Scientist: The target is the chemotaxis protein CheW from Angelakisella massiliensis: MEEHYLVEAEEGALTVPSELEDAERKEKYLLFTSNQLLFGVQVKYTLEIINGYSFTTLPLVPSYIRGIINLRGQIIPIIDVRSMLGGEKTENDCIVTLNIEDNILGLLVDSVERIIELDPSTILPSPSKTLNGLVSGMCSLSDEQTMLLLDCAQLLRQP

The starting nanobody, numbered sequentially along its chain, is: QVQLVESGGGLVQAGGSLRLSCAASGSIFAIWVMGWYRQAPGKQREVVATSLSADYTKYADSVKGRFTISRDNDKNTVDLQMNNLKPEDTADYYCRAILEDEDGVLQEYWGQGTQVTVSS

The predicted pose of the binder on its target:
């Protein structure tokens, strides 16, 4: 029974360490814009931001698959975020690459904005489970913008 | 087709009150965010108040304590009660929504605006 190593001083000193532990509970999110909406993805899934790649289109794929690119010898599928959410195709070449459960893919977005830290408990659940909950939450940011959270795991579950 | 229509603007003396209303109509599956923005002559459009849910609202610092946003999900409306109006509140007021239509399309919508003029 050593899972609870308790000392009186440890119990009485938790206020300061708990504030530092709360800061460690904040997570980083990469913000990007698609179709004038502000989205966030957890930084732990992001690899890099790239542009200037030529897309190779694929036959017989869902319309939201923009195509593939060759990133340093690796073939990576590119998802057009506007198209996935029911909008018109994205007109630029800004790509956020992600590693999700050892699958590398890219999100084609309008622009990448910045990285923020926020407490995940401040993210409100989405009012809809459309696309298997791909847009899983929303959060009011300090600059009065609303962040829409993409659940990266659900990107792998899209038909 | 989804449309947002504002009403309730007008001319009011400083210290007075107005209530703006915005109604969303069309094939709406779910409303994610509704809110109010404003744009004064020669200035950029700015957020006034946002409703993310029935229990979660945010206000610009300049209107806190004077303005109250309220949302009616049964009527698909969002209202802005504006009290103790000041000349600097003079602007075009726009309703904004992020909503999902019946086809699952999630996008931003804006109304055409309603003018509020506060005389000194």
């Amino acid at each position: 029974m050593e899972e609870h190593y308790l000392v009186e001083a440890e119990e009485g000193a938790l206020t300061v360490p708990s504030e530092l532990e709360d800061a460690e509970r904040k997570e980083k999110y990469l913000l990007f814009t698609s179709n004038q909406l502000l989205f966030g993805v957890q930084v732990k899934y992001t690899l890099e931001i790239i542009n200037g790649y030529s897309f190779t289109t694929l036959p017989l794929v869902p319309s939201y698959i923009r195509g593939i690119i060759n990133l340093r010898g690796q073939i990576i599928p590119i998802i057009d975020v506007r198209s996935m959410l029911g909008g018109e195709k994205t007109e630029n070449d800004c790509i956020v690459t992600l590693n999700i459960e050892d699958n590398i893919l890219g999100l084609l977005v309008d622009s990448v904005e910045r990285i923020i830290e926020l407490d995940p408990s401040t993210i409100l659940p989405s009012p809809s489970k459309t696309l298997n909950g791909l847009v899983s939450g929303m959060c009011s940011l300090s600059d009065e913008q609303t962040m829409l959270l993409l659940d990266c795991a659900q990107l792998l579950r899209q038909p | 087709q989804v449309q947002l229509v504002e009403s309730g603007g007008g001319l009011v003396q400083a210290g007075g009150s107005l209530r703006l209303s915005c109604a969303a109509s069309g094939s709406i599956f779910a409303i994610w965010v509704m809110g109010w923005y404003r744009q004064a002559p020669g200035k950029q459009r700015e957020v006034v108040a946002t409703s993310l849910s029935a229990d979660y609202t945010k206000y610009a610092d300049s209107v806190k304590g004077r303005f109250t946003i309220s949302r009616d999900n049964d009527k698909n409306t969002v209202d802005l009660q504006m009290n103790n109006l000041k000349p600097e509140d003079t602007a075009d007021y726009y309703c904004r929504a992020i909503l999902e239509d019946e086809d699952g399309v999630l996008q931003e919508y804006w109304g055409q605006g309603t003018q509020v003029t506060v005389s000194s």

Colleague: All structures and binding effects here are model predictions, so experiments might show something different.

Scientist: Would the binder bind better or worse after Tyr56→Lys in CDR2?

Colleague: Neither, it is predicted to be similar, so the starting design remains the reference. Tyrosine rests against the target's Leu124 and Ser140. Lysine keeps only Leu124, which suggests that the Ser140 contact is dispensable at this position.

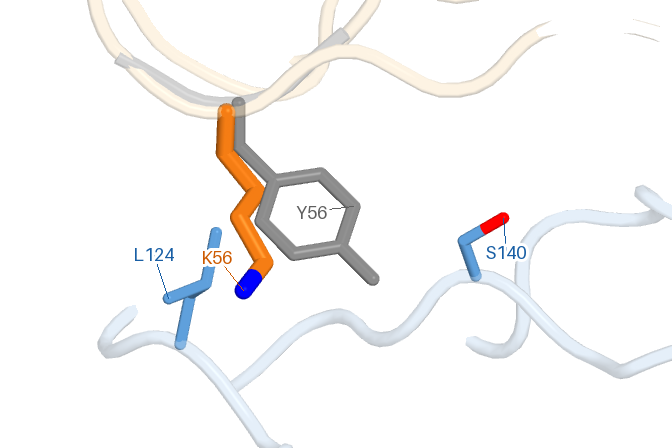
Tyr56→Lys, with the old side chain gray, the new one orange, and target residues Leu124 and Ser140 blue. Throughout, dashed lines are the polar contacts of just the one model drawn; the text counts only contacts that most of the models share.

Scientist: What does Tyr56→His do to complex formation?

Colleague: Complex formation is predicted to be favoured, and this design becomes the reference. Histidine, like lysine, keeps the target's Leu124 and loses Ser140. A compact, mostly neutral ring may suit that leucine, but the contacts alone don't explain the gain.

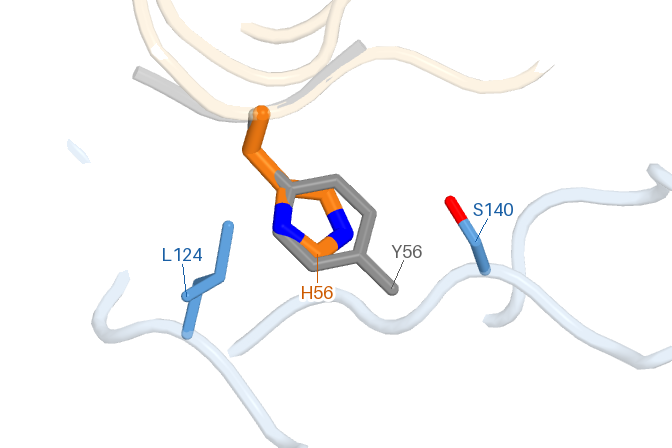
Tyr56→His beside target residues Leu124 and Ser140.

Scientist: How do Phe29→Gly in CDR1 and Lys58→His in CDR2 look for binding?

Colleague: Unremarkable, with predicted binding about unchanged, so neither is kept. Glycine gives up phenylalanine's contact with the target's Ser128, while histidine stays against Ser140 and adds a hydrogen bond to it. Elsewhere, binder Leu106 reaches target Leu37, and binder Glu100 stops packing against target Thr130. Gains and losses may cancel.

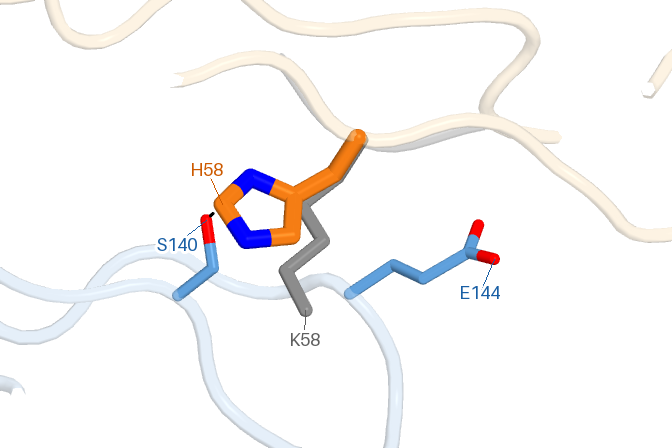
Lys58→His with target residues Ser140 and Glu144.

Scientist: Is binding better or worse after Tyr59→Asn in CDR2 and Asp101→Thr in CDR3?

Colleague: Better, by the prediction, and both enter the reference. Before and after, position 59 only grazes the target's Glu144, and position 101 has no lasting contact. The benefit may be indirect, since the binder's Lys58 trades packing against target Ser140 for a hydrogen bond to the Leu141 backbone. Neither swap can be credited alone.

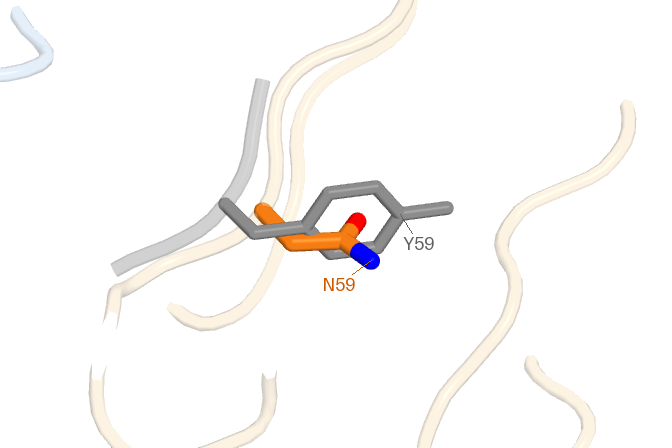
Tyr59→Asn, with no target residue near enough to draw.

Scientist: What is the outlook for complex formation with Phe29→Ser?

Colleague: It is predicted to be essentially unaffected, and the reference stands. The contact with target Ser128 goes, and serine just brushes Thr130. Meanwhile binder Ala30 meets target Pro127, and binder Trp32 adds target Gly137 and Leu148. CDR1 seems to manage without a large ring at 29.

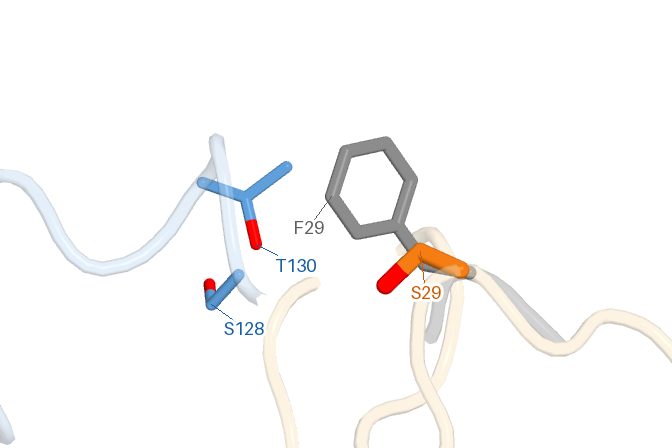
Phe29→Ser near target residues Ser128 and Thr130.

Scientist: How does Ala30→Tyr, also in CDR1, look?

Colleague: Poor; predicted binding deteriorates, so alanine stays. It hardly reaches the target's Ser128, whereas tyrosine lies against both Pro127 and Ser128. However, binder Phe29 loses target Ser128, and binder Leu106 loses target Val135. The added bulk may make its own contacts at the expense of others.

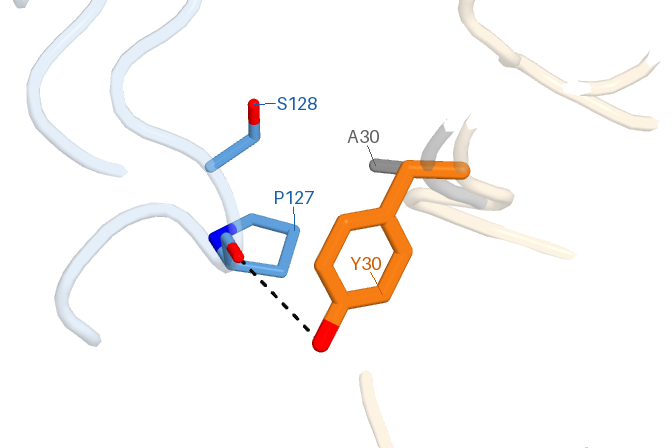
Ala30→Tyr beside target residues Pro127 and Ser128.

Scientist: Would it bind better or worse with Trp32→Leu in CDR1 and Leu106→Tyr in CDR3?

Colleague: Far worse, according to the prediction, and the pair is dropped. Tryptophan spans the target's Ser126, Pro127, Ser128, Val135 and Met138, while leucine reaches only Pro127 and Met138. Tyr106 keeps the contact with target Val135 and the backbone hydrogen bond to Leu85, and now packs against Leu85 too. Binder Lys58 loses its bond to target Leu141. Reduced coverage at 32 is a plausible cause, though the swaps aren't separated.

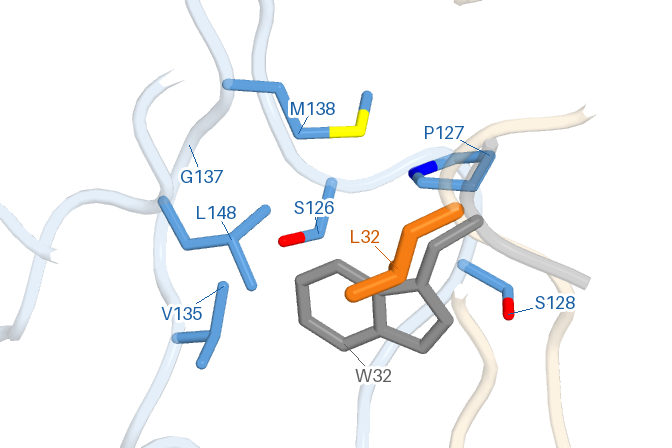
Trp32→Leu among target residues including Pro127, Val135 and Met138.

Scientist: Predict the effect on complex formation of Lys58→Arg with the CDR3 swaps Val105→Thr and Glu108→Val.

Colleague: They are predicted to leave it about the same, so the reference holds. Arginine makes lysine's hydrogen bond to the target's Leu141 backbone, and threonine sits against Gly86 as the similarly shaped valine does. Val108 keeps target Gln36 and adds Leu37. The interface is largely preserved.

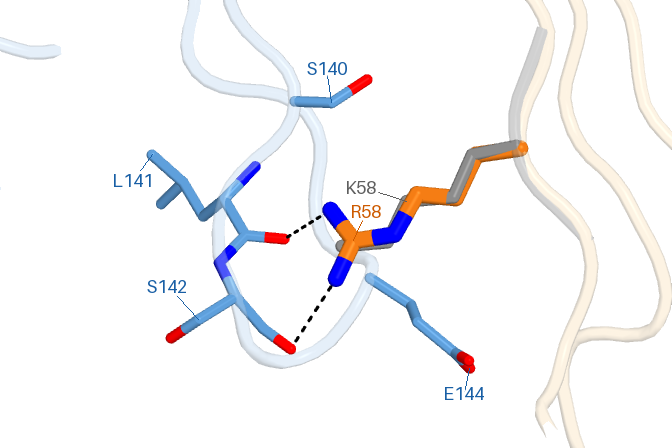
Lys58→Arg with target residues Ser140, Leu141, Ser142 and Glu144.

Scientist: How do Leu52→Glu in CDR2 and Arg96→Pro in CDR3 look?

Colleague: Very poor; modelled binding deteriorates sharply, and neither is kept. Leucine nestles against the target's Leu124, Met138, Cys139 and Thr146, and arginine skims Gln36 and Leu37. Neither replacement holds a contact, the binder shifts, and its Glu100 loses a hydrogen bond to target Ser128. Burying a charge on a largely nonpolar patch is costly, and proline may distort the base of CDR3, so either could be responsible.

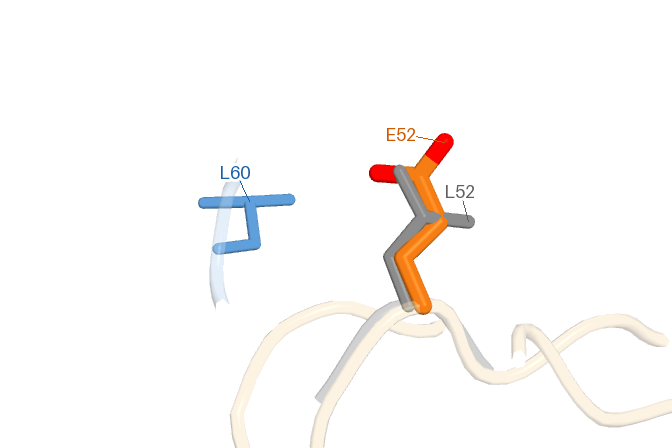
Leu52→Glu with target residue Leu60, the old binder overlaid on the new pose.

Scientist: Better or worse after Trp32→Phe and Val105→Tyr?

Colleague: Much worse in the prediction, leaving the reference unchanged. Phenylalanine touches the same target residues as tryptophan, and tyrosine keeps target Gly86, so their own contacts don't explain it. Elsewhere the binder gains packing through Ala30, Val33 and Val47, but its Phe29 leaves target Ser128 and its Lys58 loses the bond to target Leu141. Tyrosine might be too bulky at 105, but that is an inference.

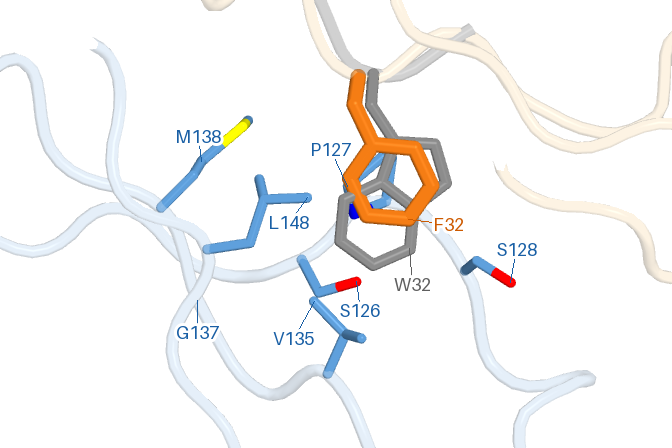
Trp32→Phe with target residues including Ser126, Pro127, Ser128 and Met138.

Scientist: What happens to complex formation with Arg96→Gly, Gly104→Arg and Glu108→Leu, all in CDR3?

Colleague: It is predicted to be strongly disfavoured, so none carries forward. In the reference, Arg96 lightly touches target Gln36 and Leu37, Gly104 grazes target Leu85, and Glu108 leans on target Gln36. The replacements make no stable contact, and the binder sits differently. Removing one glycine and introducing another could reshape the loop.

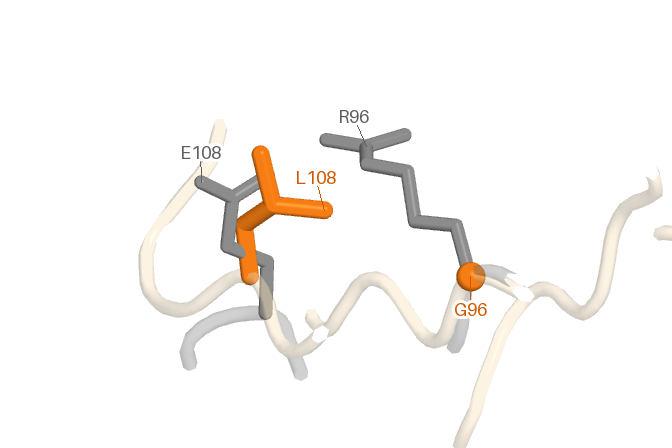
Glu108→Leu and Arg96→Gly, with the old binder overlaid on the new pose and no target residue near enough to draw.

Scientist: How does Glu108→Val look by itself?

Colleague: Unremarkable, with computed binding about level, and glutamate stays. Valine again keeps the target's Gln36 and adds Leu37. Apparently neither the charge nor the extra nonpolar contact makes much net difference.

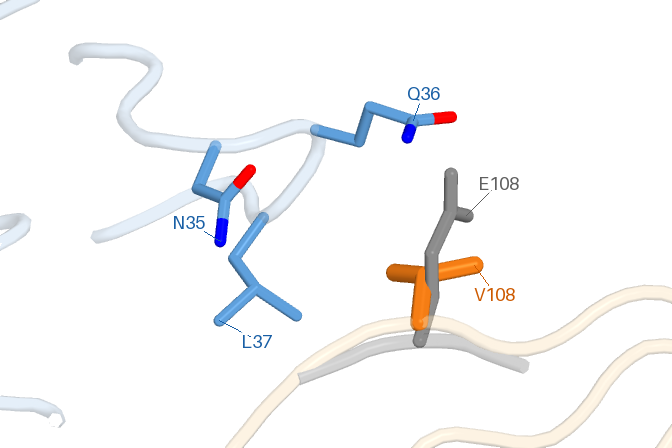
Glu108→Val beside target residues Asn35, Gln36 and Leu37.

Scientist: Would Ala30→Pro with Leu106→Ile bind better or worse?

Colleague: Far worse, the prediction says, and both are set aside. Proline settles against the target's Pro127, where alanine only brushes Ser128. Isoleucine keeps target Val135 but loses the backbone hydrogen bond to Leu85, and the binder's Phe29 and Glu108 lose their packing. Isoleucine branches close to the backbone and may disturb that bond, though proline's rigidity could also contribute.

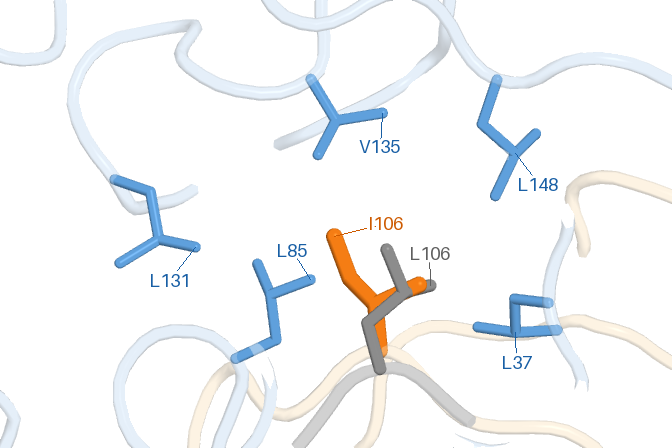
Leu106→Ile among target residues Leu37, Leu85, Leu131, Val135 and Leu148.

Scientist: Predict complex formation after Trp32→Phe with Gln107→Gly and Glu108→Met in CDR3.

Colleague: It is expected to be heavily disfavoured, and the reference stays. There, Trp32 covers its patch around target Pro127 and Met138, Gln107 skims target Asn35 and Leu37, and Glu108 meets target Gln36. The variant cannot be placed reliably on CheW, so there are no new contacts to interpret. Glycine may loosen CDR3, but no swap is isolated.

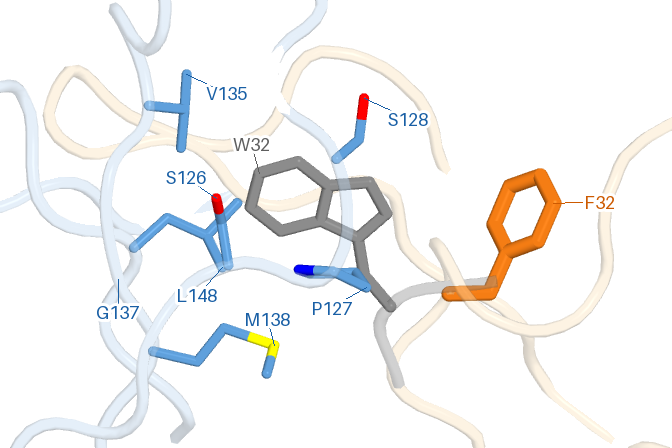
Trp32→Phe, with the variant overlaid on the earlier design's pose, near target residues including Pro127, Val135 and Met138.

Scientist: How do Phe29→Ser, Trp32→Phe and Lys58→Arg look together?

Colleague: Promising: predicted binding improves, and this becomes the reference. Arg58 replaces the bond to target Leu141 with hydrogen bonds to Ser140 and the Ser142 backbone, packing against Ser142, and a salt bridge to Asp143. Phe32 keeps most of tryptophan's patch, exchanging target Ser126 for Leu148. Ser29 leaves target Ser128 and just grazes Lys129 and Thr130. The binder's Ala30, Val33 and Val47 gain target Pro127, Thr146 and Asp143 respectively, while its Leu106 loses target Val135.

Ser29 is neutral alone, Arg58 appears in a neutral design, and Phe32 in two much worse ones, so the benefit seems to depend on the combination. Perhaps smaller CDR1 side chains let the binder settle where arginine can reach the acidic loop.

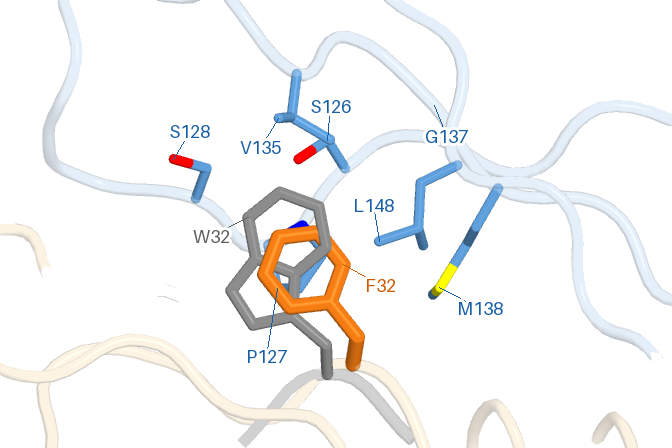
Trp32→Phe with target residues including Pro127, Ser128, Val135, Met138 and Leu148.

Scientist: Which design is best overall?

Colleague: That last one, which has a confidently modelled interface and is predicted to bind far better than the start. It carries Phe29→Ser, Trp32→Phe, Tyr56→His, Lys58→Arg, Tyr59→Asn and Asp101→Thr: QVQLVESGGGLVQAGGSLRLSCAASGSISAIFVMGWYRQAPGKQREVVATSLSADHTRNADSVKGRFTISRDNDKNTVDLQMNNLKPEDTADYYCRAILETEDGVLQEYWGQGTQVTVSS

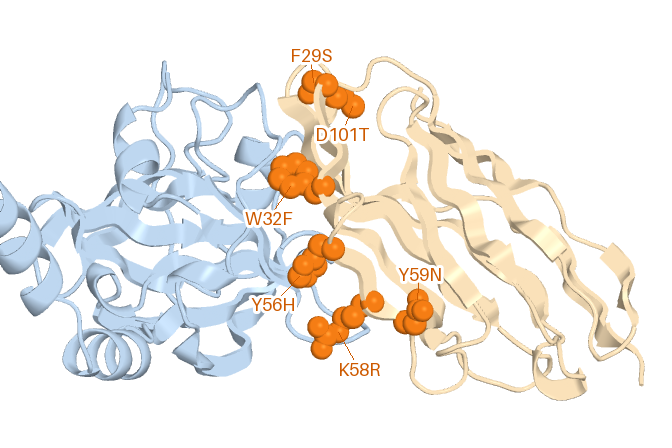
The final complex, with the target pale blue, the binder pale orange, and side chains that differ from the start as orange spheres.

Scientist: So what does this target want from a binder?

Colleague: The predictions favour a nonpolar centre: an aromatic ring at binder position 32 over target Pro127, Val135 and Met138, leucine at 52 against target Leu124, Met138 and Cys139, and histidine at 56 beside target Leu124. Polar contacts flank it. Arginine at 58, alongside the smaller CDR1 residues, engages the target's Ser140 to Asp143 stretch, and binder Glu100 hydrogen-bonds to the target's Ser128 to Thr130 loop. Also in CDR3, Ile98 rests on target Leu37, and Leu106 pairs its backbone with target Leu85.

Binder positions 29 and 108 tolerate some change. The predictions argue against tyrosine at 30 and, less certainly because those swaps come in groups, against leucine at 32, charge at 52, proline or glycine at 96, bulk at 105 and branching near the backbone at 106. They favour judging swaps in combination, since an added contact alone doesn't ensure better predicted binding.